A Nanobody on a Helical Surface: Reading Its Contacts with a Methylophaga Rap1a Immunity Protein Domain

Our target is a Rap1a immunity protein domain-containing protein from Methylophaga sp., and the sequence shown may be just one domain of it. The binder is a nanobody of 116 residues. Every structure and every verdict on binding here was computed by structure prediction; nothing was measured. Residues are numbered sequentially along each chain, not by an antibody scheme.

The target sequence: MIGYTVSLDKICLLSLLIMPLTANSASTYSGDSLHKIYLEMRYLYQIGIDIHQRYDFSDPAQISACTFEVGHNATRAKNLIGATNRIEYPDKKALIASAWAVYACSNCKGETSACDSIPEQLKQIRNVIKEQRQTSEKD

The starting nanobody: EVQLVESGGGLVQAGGSLGLSCSASGLDFRFDFPGWYRQAPGKQREFVARIFFDGRTYYADTVKGRFTISRDNAKNTVYLQMNSLKPEDTAVYYCSSIGDDLRLYWGQGTLVTVSS

Structure prediction before any mutation:
């Protein structure tokens, strides 16, 4: 979601009061890193499995209803893909592929099979985050 | 093990208000995306409201302006405040969230009945 620079329509949390004021310039990625990417992927995955259970994508009327409900998430998914391109990560190609998979999975006309690989991809990312946090807290 | 427990349902007159809560164990709502859904008898379960980790909220058009989702991180609980209730809001209300195992979890539901 490239829209992280201005995506917020509610005053909440970390990006609101002062975030545009950081010298971390065009992207505001200081400290927001892998953990925020993981949470965005989890959200989009939840959307994807939910809409595939509730909507019949062979029916144009249901595609329209689905798009009305969740279509605003397309910008979030595009910004997520951008964020994965900019972050350091051991298997960066796998991380970027995960972002494209959640984009396809959370799309009202996407193939359900795009969702299949996401659980394993997210599990690996979560394990990296947990190891980093445990090491940090000891220090 | 993950558990979601809804409470606060009951009978209320049209125009009235009711607050629902959903308590979680095995999930940490600070890092999850709990939402409310509802299902009237014989109908498909429909989306009601969702709250993000960063506080952004989304509502179904049918409840926008009348319902408010919120959370209390200290209690690991998400709330749904329902105002200006209508008979068509009568349904079983479910809390849902994705767990660390990436499975979608549902509570057992709480019944809201709105009488005219």
């Amino acid at each position: 979601m490239i829209g992280y620079t201005v995506s917020l329509d509610k005053i909440c949390l970390l990006s609101l009061l002062i975030m545009p004021l950081t010298a971390n310039s065009a992207s505001t990625y200081s400290g927001d890193s892998l953990h925020k990417i993981y949470l965005e992927m989890r959200y989009l995955y939840q959307i994807g499995i939910d809409i595939h259970q509730r909507y019949d994508f062979s029916d144009p009327a249901q595609i329209s209803a689905c798009t009305f409900e969740v279509g605003h998430n397309a910008t979030r998914a595009k910004n997520l893909i951008g964020a994965t391109n900019r972050i350091e990560y051991p298997d960066k190609k796998a991380l970027i592929a995960s972002a494209w998979a959640v984009y396809a999975c959370s799309n009202c006309k996407g193939e359900t099979s795009a969702c299949d690989s996401i659980p394993e991809q997210l599990k690996q990312i979560r394990n990296v985050i947990k190891e980093q946090r445990q090491t940090s807290e000891k220090d | 093990e993950v558990q979601l427990v809804e409470s606060g349902g009951g009978l209320v007159q049209a125009g009235g208000s009711l607050g629902l809560s959903c308590s979680a164990s095995g999930l940490d709502f600070r890092f999850d995306f709990p939402g409310w859904y509802r299902q009237a008898p014989g109908k498909q379960r429909e989306f009601v409201a969702r709250i993000f980790f960063d506080g952004r909220t989304y509502y179904a058009d049918t409840v926008k302006g009348r319902f408010t989702i919120s959370r209390d991180n200290a209690k690991n609980t998400v709330y749904l405040q329902m105002n200006s209730l209508k008979p068509e809001d009568t349904a079983v209300y479910y809390c849902s969230s994705i767990g660390d195992d990436l499975r979608l979890y549902w509570g057992q539901g709480t019944l809201v009945t709105v009488s005219s």

In its modelled pose, the nanobody lay across helices of the target, on a surface that mixes greasy patches with many charges. From CDR1, Phe31 and Phe33 packed on target residues around Leu39 and Tyr43, while Asp32 formed a salt bridge with target Arg42. From CDR2, Arg50 paired with target Asp50, Phe52 and Phe53 covered Tyr43, Arg76 and Leu39, and Tyr58 lay on His72. From CDR3, Ile98, Leu102 and Leu104 supplied greasy contacts, and Asp100 paired with target Arg42 and Arg126. Each variant below carries a single mutation made in the current lead, which at the outset is this starting design.

We begin in CDR3 with Leu104Gly. Leu104 packed on target Gln46 and Ile49. The predicted consequence of the change was an impairment of binding, so the starting design remained the current lead. The model found no placement for this variant that it could trust. Glycine has no side chain, so the likely reason is the loss of Leu104's greasy contact.

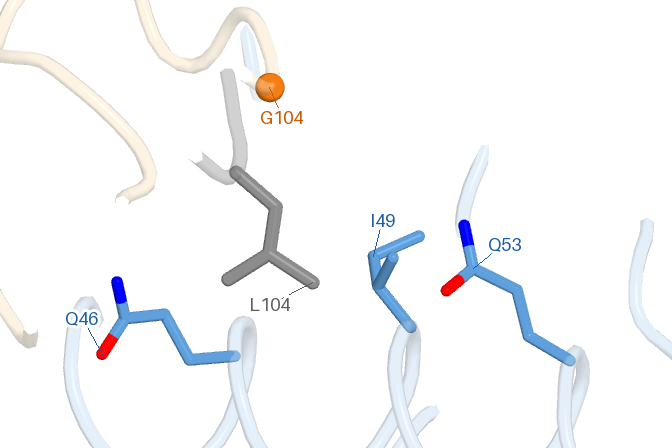
Close-up of Leu104Gly with target residues Gln46, Ile49 and Gln53 in blue, the old side chain in gray and the new one in orange. In every panel, a dashed line is a polar contact in that particular model; a bond that most other predictions lack is treated as absent in the text.

Next, still in CDR3, came Ser97Arg. Ser97 was a small residue that only just reached target Gln46. Taken on its own, the mutation appeared, by prediction, to disfavor binding, and the current lead stayed put. No dependable pose came back, so there are no new contacts to read. Arginine is far larger than serine and charged, and either property may have been unwelcome in so tight a spot.

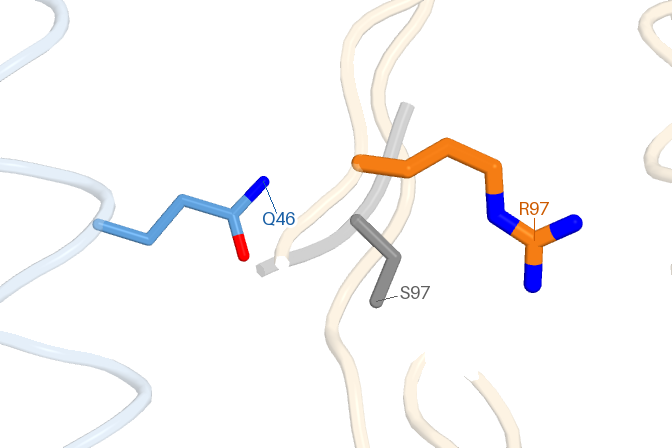
Close-up of Ser97Arg, with target residue Gln46 drawn.

In CDR2, the mutation was Asp54Ser. Asp54 had no steady contact with the target in the starting design. Following the change, the nanobody was predicted to bind more weakly, and the lead was kept. The variant's pose was too uncertain to interpret. Serine gives up the negative charge, but with no contact at Asp54 to lose, the structures don't explain this result.

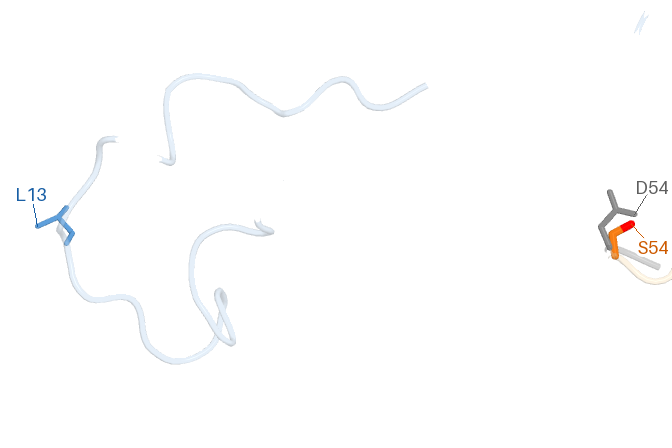
Close-up of Asp54Ser, with target residue Leu13 drawn.

Then we examined Arg50Gly, also in CDR2. Arg50 packed on target Tyr43 and Ile47 and formed a salt bridge with target Asp50, although it also sat near the like charge of target Arg54. Binding was predicted to be diminished by the mutation, and the lead did not change. The modelling gave no firm position for the variant. Glycine removes both the bulk and the positive charge, so losing the partner of Asp50 is a reasonable inference.

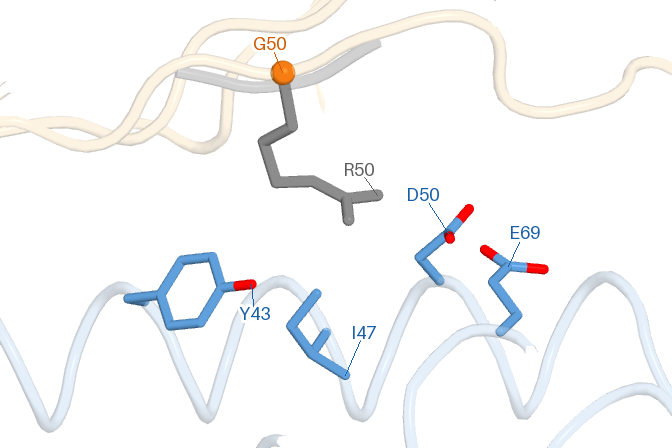
Close-up of Arg50Gly, laid onto the earlier design's pose, with target residues Tyr43, Ile47, Asp50 and Glu69.

Moving to CDR1, we take Phe33Leu. Phe33 packed on target Leu39, Arg42 and Tyr43, and its backbone made a hydrogen bond to Gln46. For this variant, we'd expect binding to be weaker than the current lead's, so the lead stood. Its pose could not be relied on. Leucine is greasy too, but smaller and without a ring; whether that difference mattered can't be settled from the contacts.

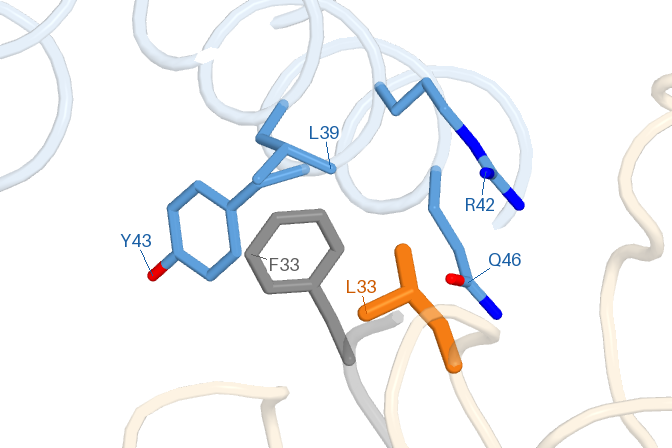
Close-up of Phe33Leu, with target residues Leu39, Arg42, Tyr43 and Gln46.

Back at position 97, the mutation was Ser97Tyr, again replacing the small serine at the edge of target Gln46. By the model's reckoning, this variant was a weaker binder than the current lead, which was retained. Once more, the prediction offered no trustworthy arrangement. Tyrosine is uncharged, unlike arginine, but it is also much bulkier than serine, so size is the simpler suspicion.

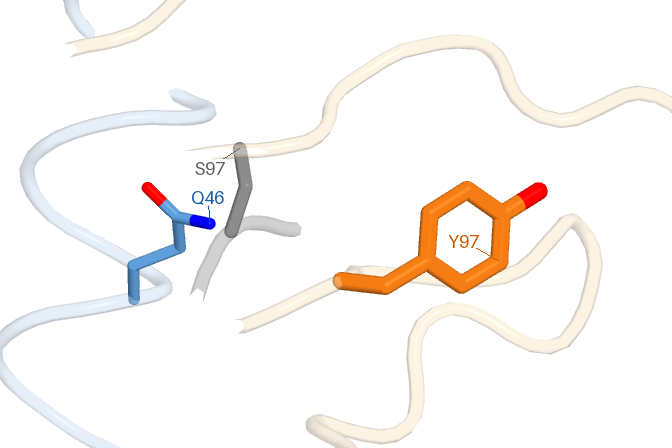
Close-up of Ser97Tyr, with target residue Gln46 drawn.

Position 33 returned with Phe33Arg. The residue being replaced was the same Phe33, with its packing on target Leu39, Arg42 and Tyr43 and its backbone bond to Gln46. What followed for binding was a predicted impairment, and the lead was unchanged. The variant never settled into a convincing pose. Arginine would bring a positive charge toward target Arg42, and repulsion between the two may have contributed.

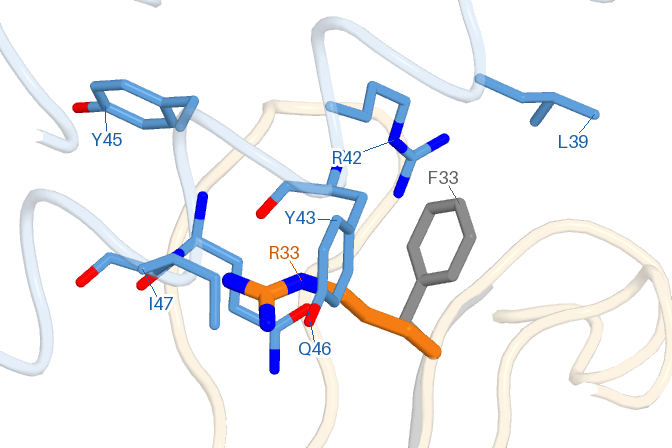
Close-up of Phe33Arg, laid onto the earlier design's pose, with target residues including Leu39, Arg42, Tyr43 and Gln46.

The second variant at position 50 was Arg50Phe. Here again, the old arginine packed on target Tyr43 and Ile47 and paired with Asp50. Taken on its own, the mutation was predicted to disfavor binding, and the lead was not replaced. The model was unsure where this variant would sit. Phenylalanine keeps plenty of bulk but carries no charge, which fits the idea that the salt bridge to Asp50 matters.

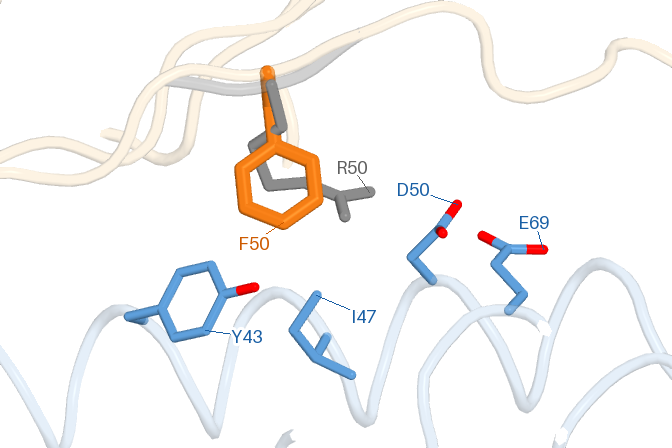
Close-up of Arg50Phe, laid onto the earlier design's pose, with target residues Tyr43, Ile47, Asp50 and Glu69.

At the far end of CDR2, we had Tyr58Val. Tyr58 packed on target His72. Following this mutation, the nanobody was predicted to bind more weakly than before, so the lead carried on as it was. No clear pose emerged. Valine is smaller and has no aromatic ring, so it probably covers His72 less well.

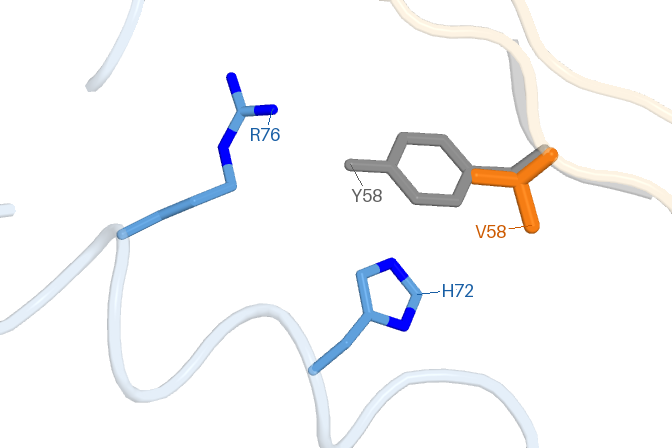
Close-up of Tyr58Val, laid onto the earlier design's pose, with target residues His72 and Arg76.

In CDR1, the next mutation was Phe31Tyr. Phe31 packed on target His35 and Leu39. Binding was predicted to be enhanced by it, and this variant became the current lead. Tyr31 packed on the same two residues, His35 and Leu39. Tyrosine keeps the ring and adds a hydroxyl group, but the listed contacts don't show where the gain came from.

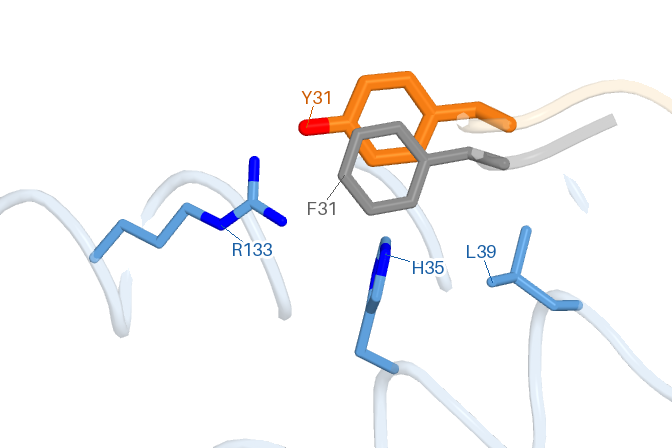
Close-up of Phe31Tyr, with target residues His35, Leu39 and Arg133.

On that new lead, we tried Arg56His in CDR2. In this background, Arg56 made a salt bridge with target Glu40 while sitting close to the like charge of target Arg76. We'd expect binding to be about on par with the current lead's, so the mutation was not carried forward. His56 only grazed Arg76, and the bridge to Glu40 was gone. Perhaps losing an attraction and easing a repulsion roughly cancelled out.

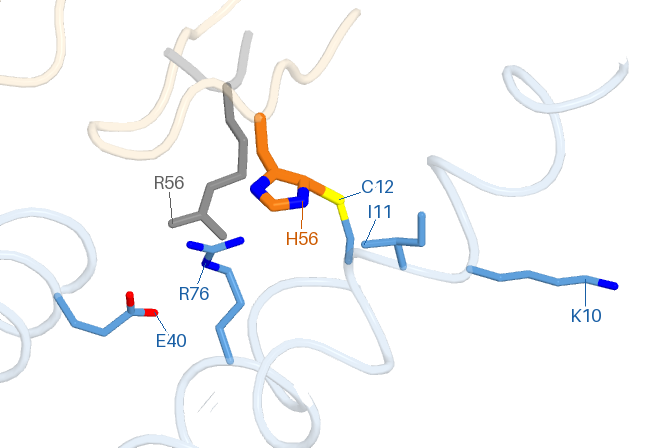
Close-up of Arg56His, with target residues including Glu40 and Arg76.

Ser97His was the third change at that CDR3 serine, which still just brushed target Gln46. By the model's reckoning, this variant was a far weaker binder than the current lead, and it was set aside. It had no well-defined pose. Histidine, like arginine and tyrosine, is much larger than serine, so crowding remains a plausible common thread.

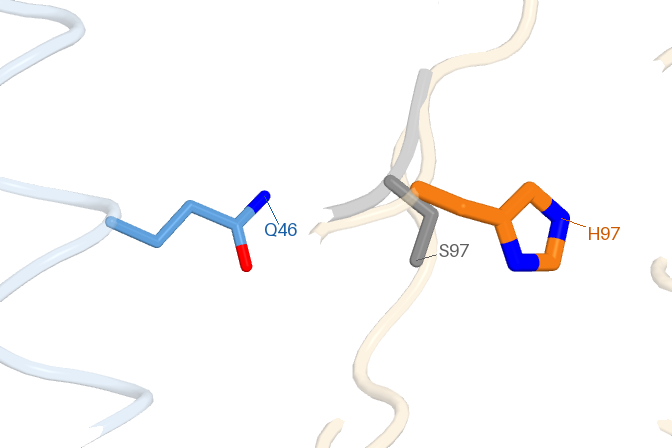
Close-up of Ser97His, laid onto the earlier design's pose, with target residue Gln46 drawn.

In CDR2, we turned to Phe52Ala. Phe52 packed on target Glu40, Tyr43 and Arg76. What followed for binding was a large predicted enhancement, and this variant became the current lead. Ala52 kept only the contact with Tyr43. Nearby, Phe53 now also packed on Glu40 and Asp54 formed a salt bridge with Arg76, while Arg56 lost its bridge to Glu40. Removing the bulky ring may have given the neighboring residues room to make better contacts.

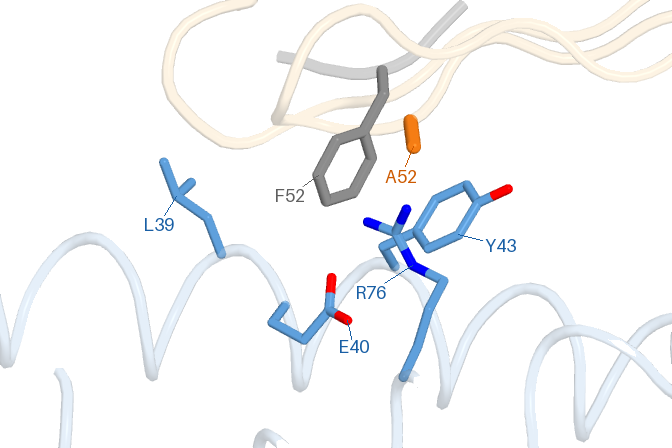
Close-up of Phe52Ala, with target residues Leu39, Glu40, Tyr43 and Arg76.

The CDR3 mutation Ile98Leu came next. Ile98 packed on target Arg42, Gln46 and Ile49. Taken on its own, the change was predicted to be close to binding-neutral, and the lead stayed with isoleucine. Leu98 packed on Arg42, Tyr45 and Gln46. The two side chains are similar in size and equally greasy, which probably explains the small effect.

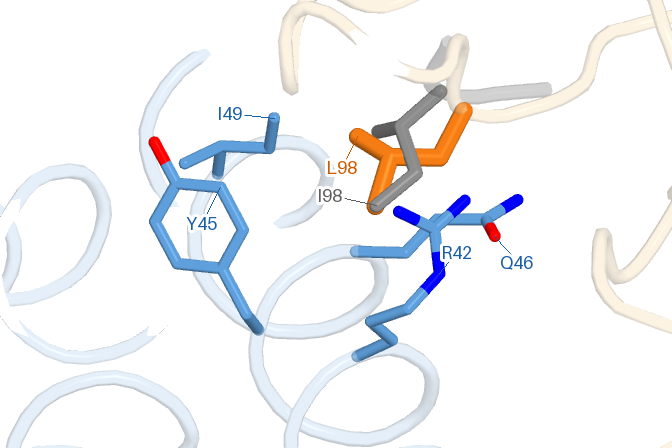
Close-up of Ile98Leu, with target residues Arg42, Tyr45, Gln46 and Ile49.

One residue before Ser97, we tested Ser96Thr. Ser96 had no more than a marginal contact with target Gln46. Following the mutation, the nanobody was predicted to bind much more weakly, and the lead held. The variant's pose was unreliable. Threonine adds only one methyl group to serine, and the contacts don't account for so large a loss.

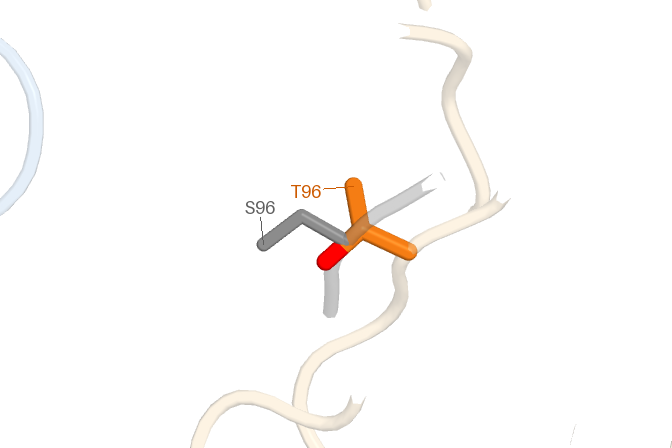
Close-up of Ser96Thr, with no target residue close enough to be drawn.

At position 33, the mutation was now Phe33Glu. Phe33 still packed on target Leu39, Arg42 and Tyr43, with its backbone bonded to Gln46. Binding was predicted to be greatly diminished, so phenylalanine stayed in the lead. The model could not place this variant with confidence. A negative charge might have been expected to suit nearby Arg42, but any such benefit evidently didn't carry the prediction; burying a charge may have cost more.

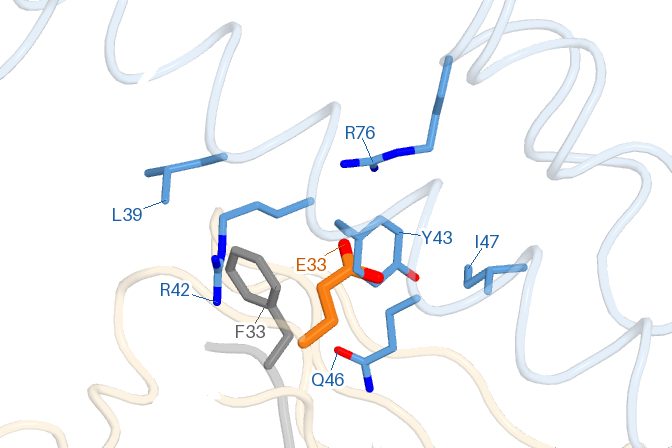
Close-up of Phe33Glu, laid onto the earlier design's pose, with target residues including Leu39, Arg42, Tyr43 and Gln46.

Phe33Asn replaced that same phenylalanine, with the same contacts, by a polar but uncharged residue. For this variant, we'd expect binding to be stronger than the current lead's, and it took over as the lead. Asn33 gave up the packing on Leu39 and Arg42 but kept Tyr43 and the backbone bond to Gln46, and its side chain added a hydrogen bond to Gln46. Phe53 and Tyr58 also came to pack on Tyr43, though Arg50 lost its bridge to Glu69. The new bond to Gln46 is a likely contributor.

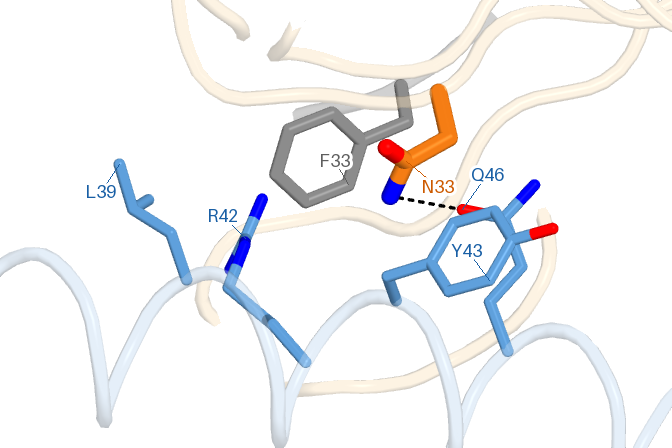
Close-up of Phe33Asn, with target residues Leu39, Arg42, Tyr43 and Gln46.

That variant is the overall best. It carries Phe31Tyr, Phe52Ala and Phe33Asn together, and is predicted to bind far more strongly than the starting design.

The final nanobody: EVQLVESGGGLVQAGGSLGLSCSASGLDFRYDNPGWYRQAPGKQREFVARIAFDGRTYYADTVKGRFTISRDNAKNTVYLQMNSLKPEDTAVYYCSSIGDDLRLYWGQGTLVTVSS

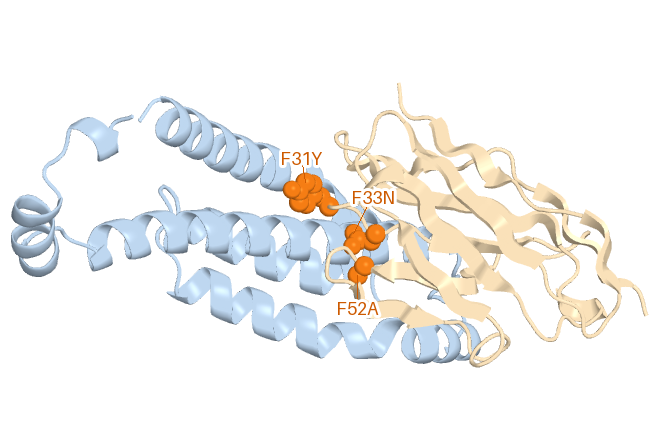
The whole final complex, with the target in pale blue, the binder in pale orange and the side chains that differ from the start as orange spheres.

So what do the predictions favor against this target? At position 31, they favor an aromatic side chain over His35 and Leu39, with tyrosine ahead of phenylalanine. At 33, they favor asparagine, polar and uncharged, beside Tyr43 and Gln46; leucine and both charged residues fared worse, though leucine and arginine were tried only in the starting background. At 50, keep arginine to pair with target Asp50, since neither glycine nor phenylalanine replaced it. At 52, small alanine did much better than phenylalanine, perhaps by freeing its neighbors. Tyrosine at 58 is preferred to valine, to cover His72. In CDR3, keep a greasy residue at 98, where isoleucine and leucine were nearly equal, and leucine at 104. Avoid enlarging Ser97, and leave Ser96 and Asp54 alone, even though the reasons there are less clear. Position 56 seems more forgiving, at least toward histidine. In short, this surface seems to want well-placed rings and greasy side chains, charges matched to its own, and small residues where space is tight.